A binder at this site has to satisfy two kinds of chemistry, because the surface mixes charged and hydroxyl-bearing side chains with nonpolar ones across strands, loops and a short helical stretch. The target was a bacterial EndoU nuclease domain-containing protein from Bacillota, possibly one domain of it, and the binder was an antibody Fv.

Target sequence: MNIEKTYPNGVRTGNVPHHKTPSKRTGIGQSWFPENWTSKDIETAGQHIASQPNFASAKNGEVIFGDYNGVRVGVIKTDGKIGTIFPDGTKQP

Starting design: VH: EVQLVQSGAEVKKPGSSVKVSCKASGYNFNKGAISWVRQAPGQGLEWMGEIIPKYDKTYYAQKFQGRVTITADESTSTAYMELSSLRSEDTAVYYCARFSAAEPSFDYWGQGTLVTVSS VL: NFMLTQPHSVSESPGKTVTISCTRSSGSIIDNDVQWYQQRPGSAPTTVIYRYAMRPSGVPDRFSGSIDSSSNSASLTISGLKTEDEADYYCQSADDDLEEFVFGGGTKLTVL

In silico complex, binder last:
Amino acid sequence: MNIEKTYPNGVRTGNVPHHKTPSKRTGIGQSWFPENWTSKDIETAGQHIASQPNFASAKNGEVIFGDYNGVRVGVIKTDGKIGTIFPDGTKQP
Amino acid sequence: EVQLVQSGAEVKKPGSSVKVSCKASGYNFNKGAISWVRQAPGQGLEWMGEIIPKYDKTYYAQKFQGRVTITADESTSTAYMELSSLRSEDTAVYYCARFSAAEPSFDYWGQGTLVTVSS
Amino acid sequence: NFMLTQPHSVSESPGKTVTISCTRSSGSIIDNDVQWYQQRPGSAPTTVIYRYAMRPSGVPDRFSGSIDSSSNSASLTISGLKTEDEADYYCQSADDDLEEFVFGGGTKLTVL
């Protein structure tokens, strides 16, 4: 993995050379939560974002953003539920 | 401002080759990838391949494997696409485009280069 | 590998709402993000939606995107249609097996 940027909160962006997904091969096409976040922290962040009123009214495919423990977190609503949970690679507090 | 400026239109005979250039400015050429996308008259967009200049690494669509060569010159921030063994169905507008990894999309496109293949 | 299938054309009156579908033929629509591009005659495409539903700066909020896993599709919805929305629209995703970007066949939107 190539780290191109580390935000002060520990969110990192970068790429994985020769990744099979074209968008992840260069630049900041991949983002990672802070290294000290566990899978439970990520899951809890997703649940926090999904508790926001705008998640309930969102369409499937919509990305809902919110802040959890100093990280700007995005959640893709999928089939009425929490789908992908990711840190915003373009904006952090 | 990001700009991609392409070479001018070309008229080619079947069986020949064409090489289209794409000069990039307004960003770090080595931090991105340049794709080539073509569009035949009245038809849809068709991804041909990309180059990652930092690593001199190319990826080609399976349809064009063996006929397309994509290169880059870092010193001039210019990408090139060469298509060989031209046929009439290769008549198209050829675009270069940058894929923005941060907001994943083709966010900047060249003006397009019309390549006409006629007998 | 897979195809992205769009209706060939759609039409609707100014002020109304139109939805353009983009159906993935194999694998899942949620495996790879979907972008949408607008292309006016004689011009290069421009992005109106990325990552299923995100709008780039400067794109009006009457453009929205969504997905439907049961039909394995993404959709672009344009509300409050304006005559300047008359254009071709393309969805785009990626095929991880071929390591390629993939465009849908395109949809001609006519605003009557």

Antibody residues are marked HC (heavy chain) or LC (light chain), and unmarked residues belong to the target. Numbering is sequential along each chain and follows no antibody scheme. All structures and effects came from computation, and none was measured experimentally. Each mutant was made from and compared with the reference, the best design up to that point.

## HC Y59V

HC Y59 in CDR-H2 lay against R25. With valine there, predicted binding was essentially unchanged, and the reference was retained. The shorter side chain hardly reached R25, suggesting that this packing contributed little.

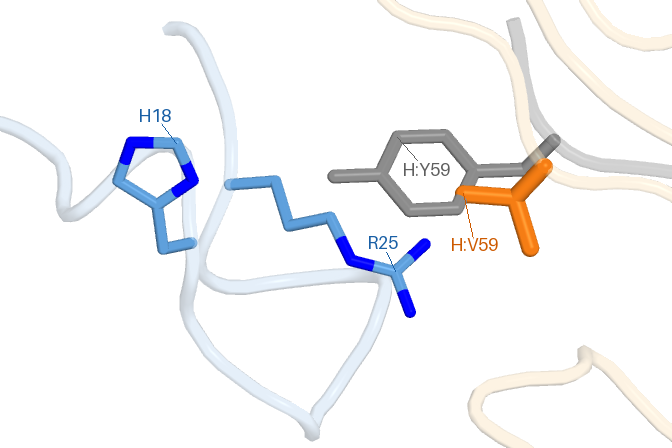
HC Y59V near H18 and R25, with the old side chain gray, the new one orange and target residues blue. In every panel, a dashed line is a polar contact in that particular model; the text follows the consensus of the predictions, so the two can differ.

## LC I30Y

LC I30 in CDR-L1 rested on T78. The predicted effect of tyrosine was neutral, and it was not adopted. It kept that contact and hydrogen-bonded to the D79 backbone. Elsewhere, HC K54 gained a salt bridge with E4 while LC S66 left K59, so gains and losses may have cancelled.

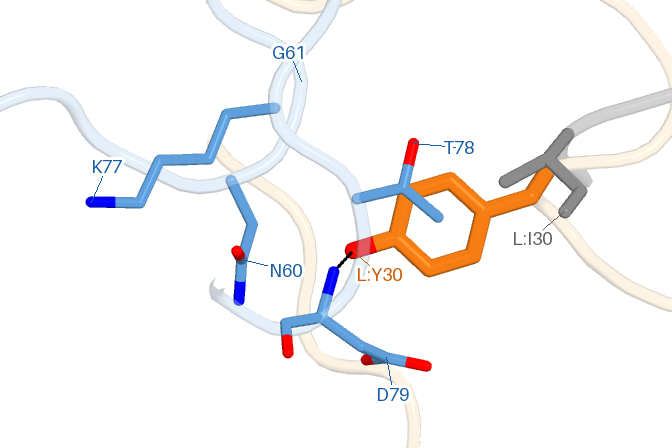
LC I30Y with N60, G61, K77, T78 and D79.

## HC A102M/LC D95N

HC A102 in CDR-H3 contacted I28, while LC D95 in CDR-L3 only grazed K20. The modelled interaction stayed about the same, as did the reference. Methionine found no partner beyond I28, asparagine made no lasting contact, and light-chain packing on I76 and K59 was lost.

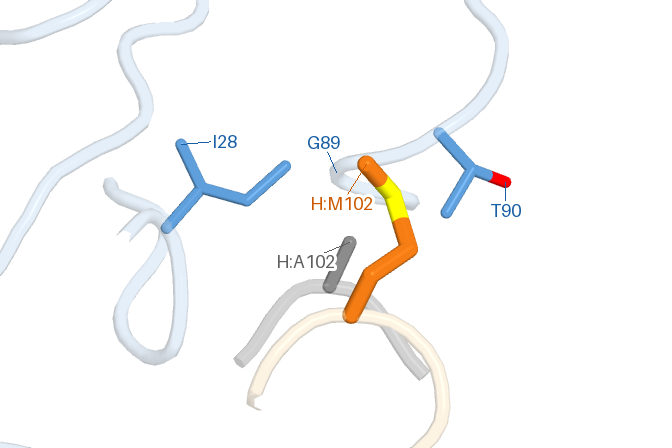
HC A102M with I28, G89 and T90.

## LC A94D

LC A94 in CDR-L3 sat against P22. Aspartate was predicted to strengthen binding, and this mutant became the reference. The new side chain touched T21 and P22 and hydrogen-bonded to both the backbone and side chain of S23. A carboxylate suits the exposed backbone NH groups at the start of a helix, which probably explains the gain. HC Y59 and HC A101 also gained hydrogen bonds to the backbones of P17 and I28, respectively.

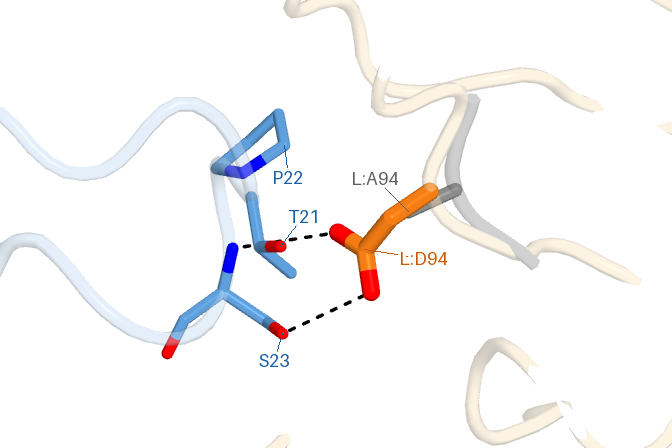
LC A94D with T21, P22 and S23.

## LC D97E

LC D97 in CDR-L3 had no stable partner on the target. Lengthening it to glutamate left predicted binding unchanged, and the reference stood. The new residue likewise made no persistent contact.

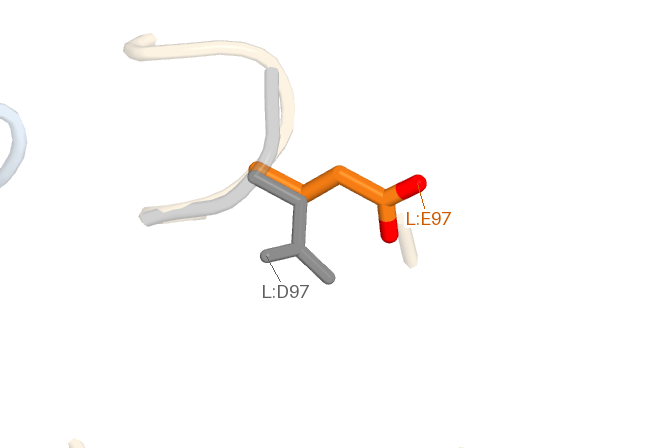
LC D97E, with no target residue close enough to draw.

## HC Y55V

HC Y55 in CDR-H2 hydrogen-bonded to N2 and leaned on P17. Valine was expected neither to help nor to hurt and was not kept. It preserved the P17 contact, but the N2 bond and the salt bridge from LC E99 to R25 disappeared. Neither seemed essential in this setting.

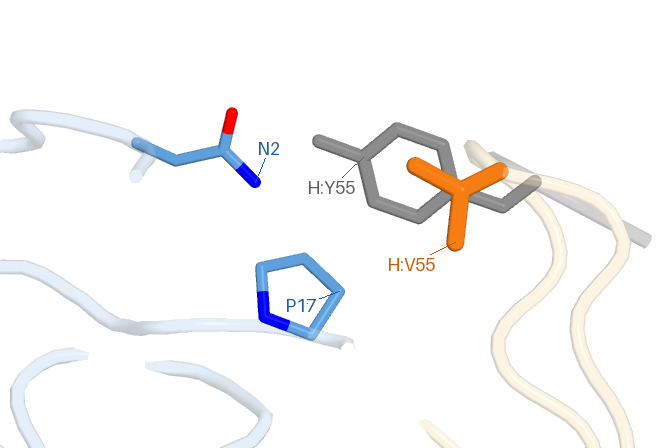
HC Y55V with N2 and P17.

## HC F99Q/LC E100W

HC F99 in CDR-H3 packed against S23, and LC E100 in CDR-L3 brushed P22. The predicted effect was negative, so the pair was discarded. Glutamine hydrogen-bonded to T26, while tryptophan still scarcely reached P22. LC D94 and LC D96 lost packing around K20 and T21, a plausible cost that could not be assigned to either mutation.

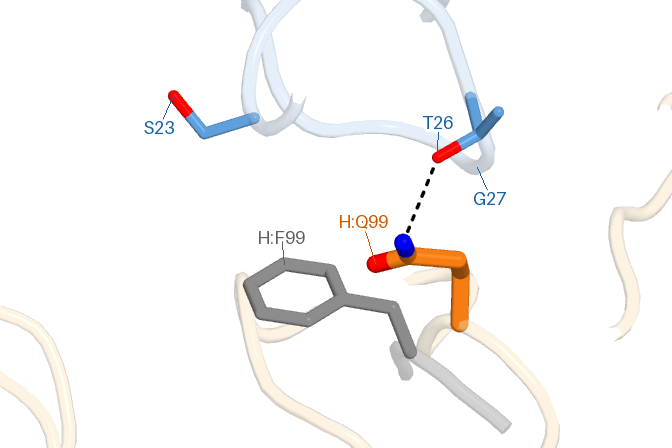
HC F99Q with S23, T26 and G27.

## HC A101S/LC F101Y

HC A101 in CDR-H3 shared a backbone hydrogen bond with I28, and LC F101 in CDR-L3 covered P22 and S23. Predicted binding was about the same, leaving the reference in place. Tyrosine added hydrogen bonds to the P22 and S23 backbones, and serine lay against G27 and I28. Lost bonds to the I28 and P17 backbones may have offset these additions.

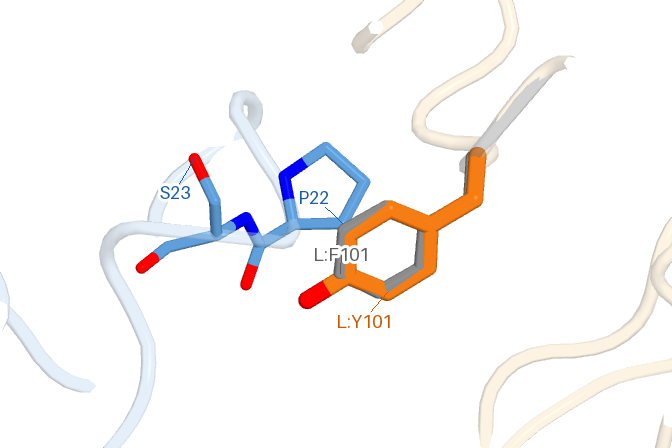
LC F101Y with P22 and S23.

## LC A53D

LC A53 in CDR-L2 rested against E62. With aspartate, the modelled interaction became far weaker, and the mutation was rejected. No reliable pose emerged, so new contacts could not be read. Repulsion between neighboring carboxylates was a likely cause.

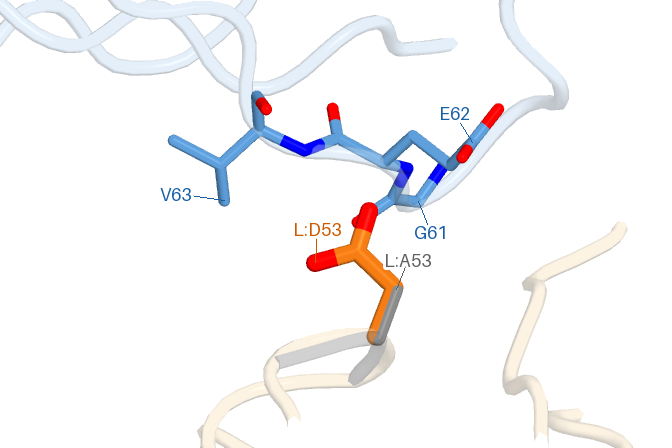
LC A53D laid onto the earlier design's pose, with G61, E62 and V63.

## LC M54Y

LC M54 in CDR-L2 spanned V63 and F65. Tyrosine was predicted to weaken binding and was dropped. The ring reached F65 and F86 but left V63, and light-chain packing on T78 and N60 was lost along with the LC E99 salt bridge. Flexible methionine probably fitted this nonpolar patch better.

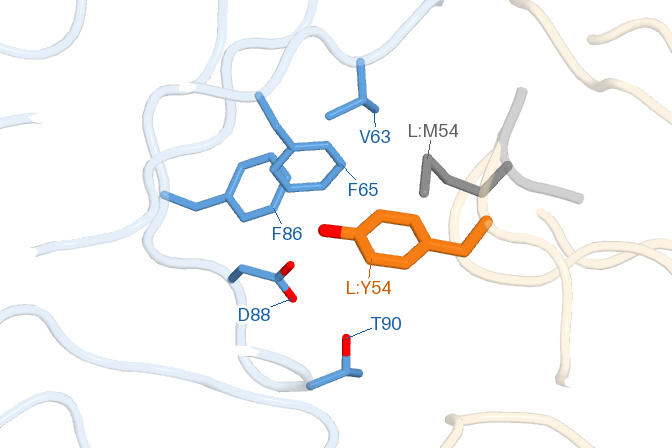
LC M54Y with V63, F65, F86, D88 and T90.

## LC R51Y/D94H

LC R51 in CDR-L2 lay along I76 and F86, while LC D94 touched T21 and P22 and hydrogen-bonded to S23. Predicted binding was reduced, and the reference stood. Tyrosine added contact with V63, whereas histidine kept the packing but lost both S23 bonds. That loss was a likely contributor, although neither mutation was tested alone.

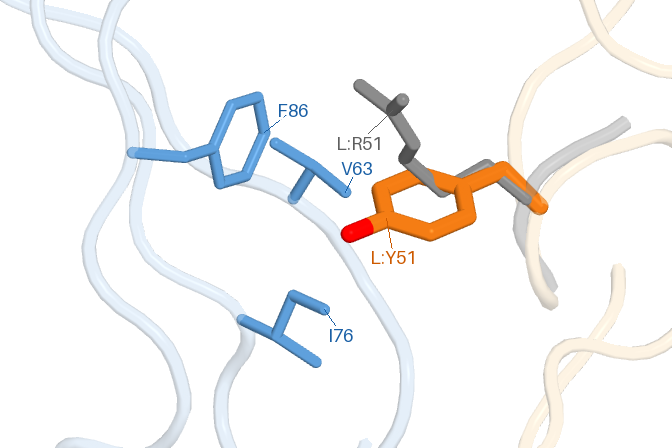
LC R51Y with V63, I76 and F86.

## HC F99Y/F106Q

In CDR-H3, HC F99 contacted S23 and HC F106 had no consistent target contact. The pair had a positive predicted effect and was carried forward. The pose shifted, placing HC Y99 on T26 and I28, and both HC S100 and the HC A101 backbone hydrogen-bonded to E4. These gains apparently outweighed HC I52 leaving R25 and T26 and HC Y55 losing its N2 bond. Which mutation drove the shift was unresolved.

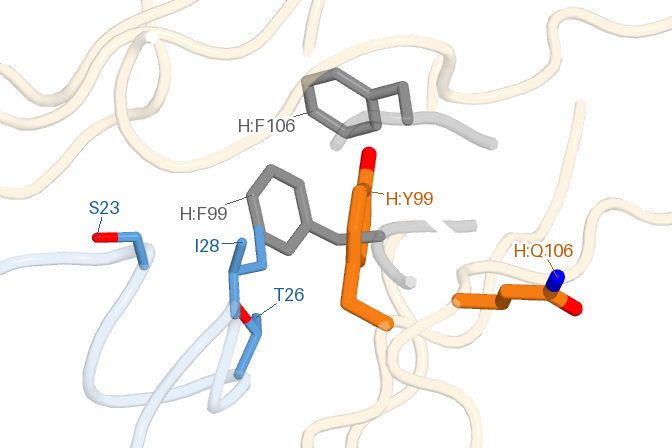
HC F99Y/F106Q with S23, T26 and I28.

## LC D31S/M54V

LC D31 in CDR-L1 made no lasting contact, while LC M54 now touched V63, F65 and F86. The combination was expected to hurt and was set aside. Serine also lacked a partner, and valine reached only V63. Reduced coverage of the nonpolar patch was the likelier cause, though it was not isolated.

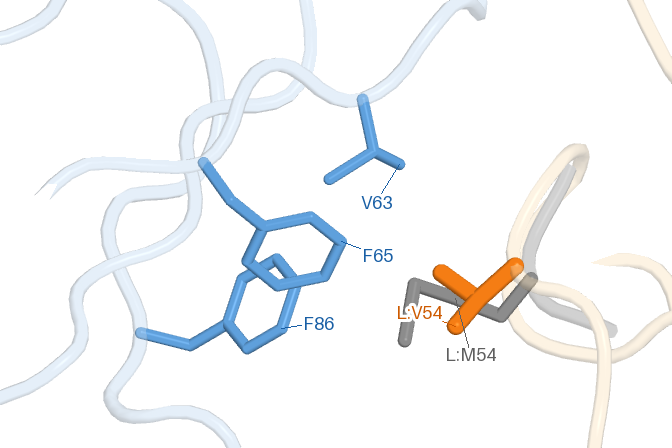
LC M54V with V63, F65 and F86.

## HC A102S/LC Y52F

HC A102 now bonded to E4 through its backbone, and LC Y52 in CDR-L2 only skimmed G61 and I76. The modelled interaction got stronger, making this mutant the reference. Serine hydrogen-bonded to E4 and touched K5 and T13, phenylalanine settled onto G61 and I76, and the HC K31 backbone gained a bond to N15. The added hydroxyl, the closer nonpolar fit or both could have been responsible.

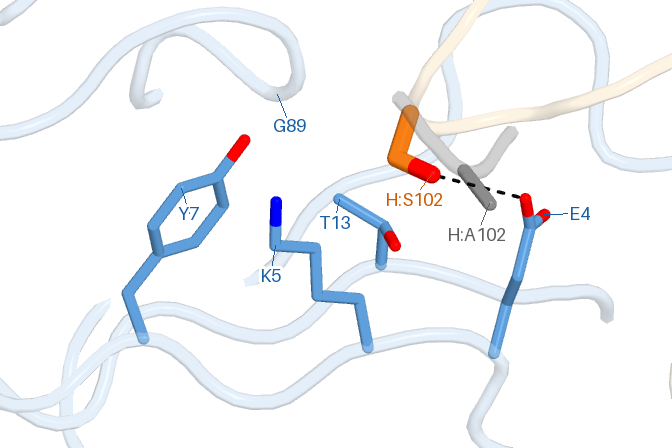
HC A102S with E4, K5, Y7, T13 and G89.

## HC R98P/P104Y

In CDR-H3, HC R98 formed a salt bridge with E4 and HC P104 rested on T90. These mutations were predicted to weaken binding and were not kept. Neither new residue held a target contact. Losing the charge pair probably mattered, and relocating a proline may also have disturbed the loop.

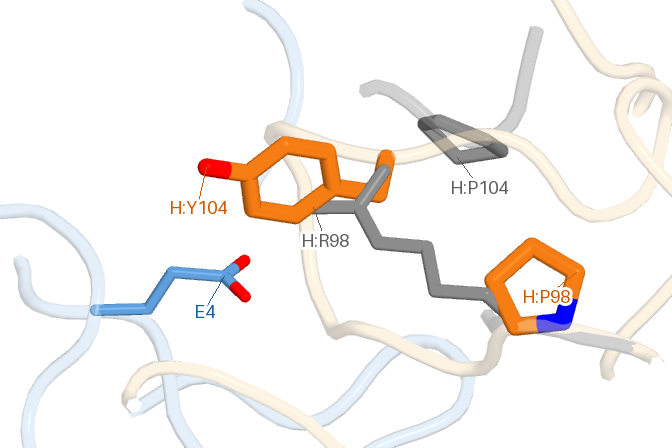
HC R98P/P104Y with E4, the old binder laid onto the new pose.

## HC Y55H/LC E99D

HC Y55 touched N2 and P17. LC E99 in CDR-L3 lay against K20 and held R25 through a salt bridge and a backbone hydrogen bond. Predicted binding was greatly reduced, and the reference was retained. Histidine kept only P17, the shorter aspartate hardly reached K20, P22 or R25, and CDR-H1 lost its bonds to N2 and N15. Because HC Y55V had shed the same salt bridge without penalty in the earlier pose, the wider loss of contacts was the more plausible explanation.

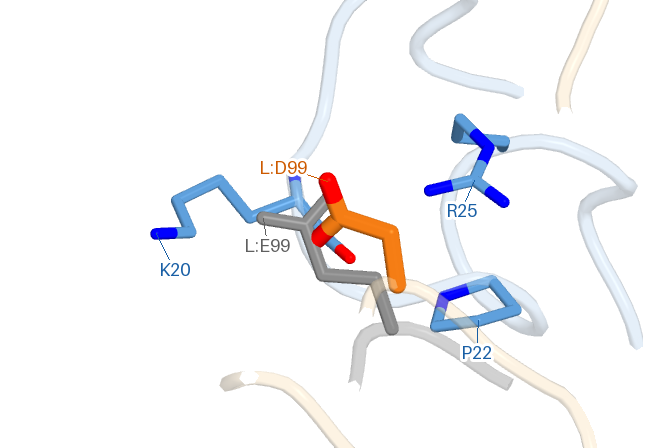
LC E99D with K20, P22 and R25.

## Final design and target preferences

The best design carried HC F99Y/A102S/F106Q and LC Y52F/A94D. Its predicted binding was much improved over the start, with a confidently modelled interface.

Final design: VH: EVQLVQSGAEVKKPGSSVKVSCKASGYNFNKGAISWVRQAPGQGLEWMGEIIPKYDKTYYAQKFQGRVTITADESTSTAYMELSSLRSEDTAVYYCARYSASEPSQDYWGQGTLVTVSS VL: NFMLTQPHSVSESPGKTVTISCTRSSGSIIDNDVQWYQQRPGSAPTTVIYRFAMRPSGVPDRFSGSIDSSSNSASLTISGLKTEDEADYYCQSDDDDLEEFVFGGGTKLTVL

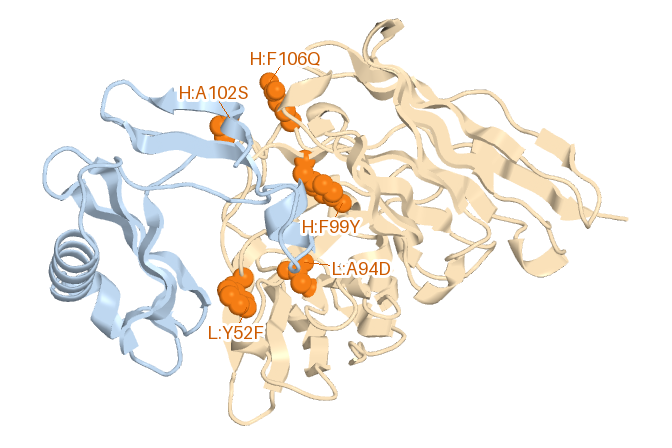
The final complex, with the target pale blue, the binder pale orange and side chains that differ from the start as orange spheres.

The predictions favored acidic side chains facing K20 through R25: aspartate at LC 94 for S23, the only gain traced to a single mutation, and glutamates at LC 99 and HC 50 for R25. Around E4 they favored positive charge and hydrogen-bond donors, namely arginine at HC 98 and serines at HC 100 and HC 102. Tyrosine at HC 99, introduced with glutamine at HC 106, covered T26 and I28. In CDR-L2, the preferred design placed phenylalanine at LC 52 against G61 and I76, alanine at LC 53 against E62, and flexible methionine at LC 54 across V63 and F65.

The predictions argued against an acid at LC 53 and tyrosine at LC 54. Less certainly, because the evidence came from paired mutations, they also disfavored shortening LC 54 or LC 99 and replacing LC D94 or HC R98. Extra hydrogen bonds brought no predicted benefit in several mutants that gave up other contacts.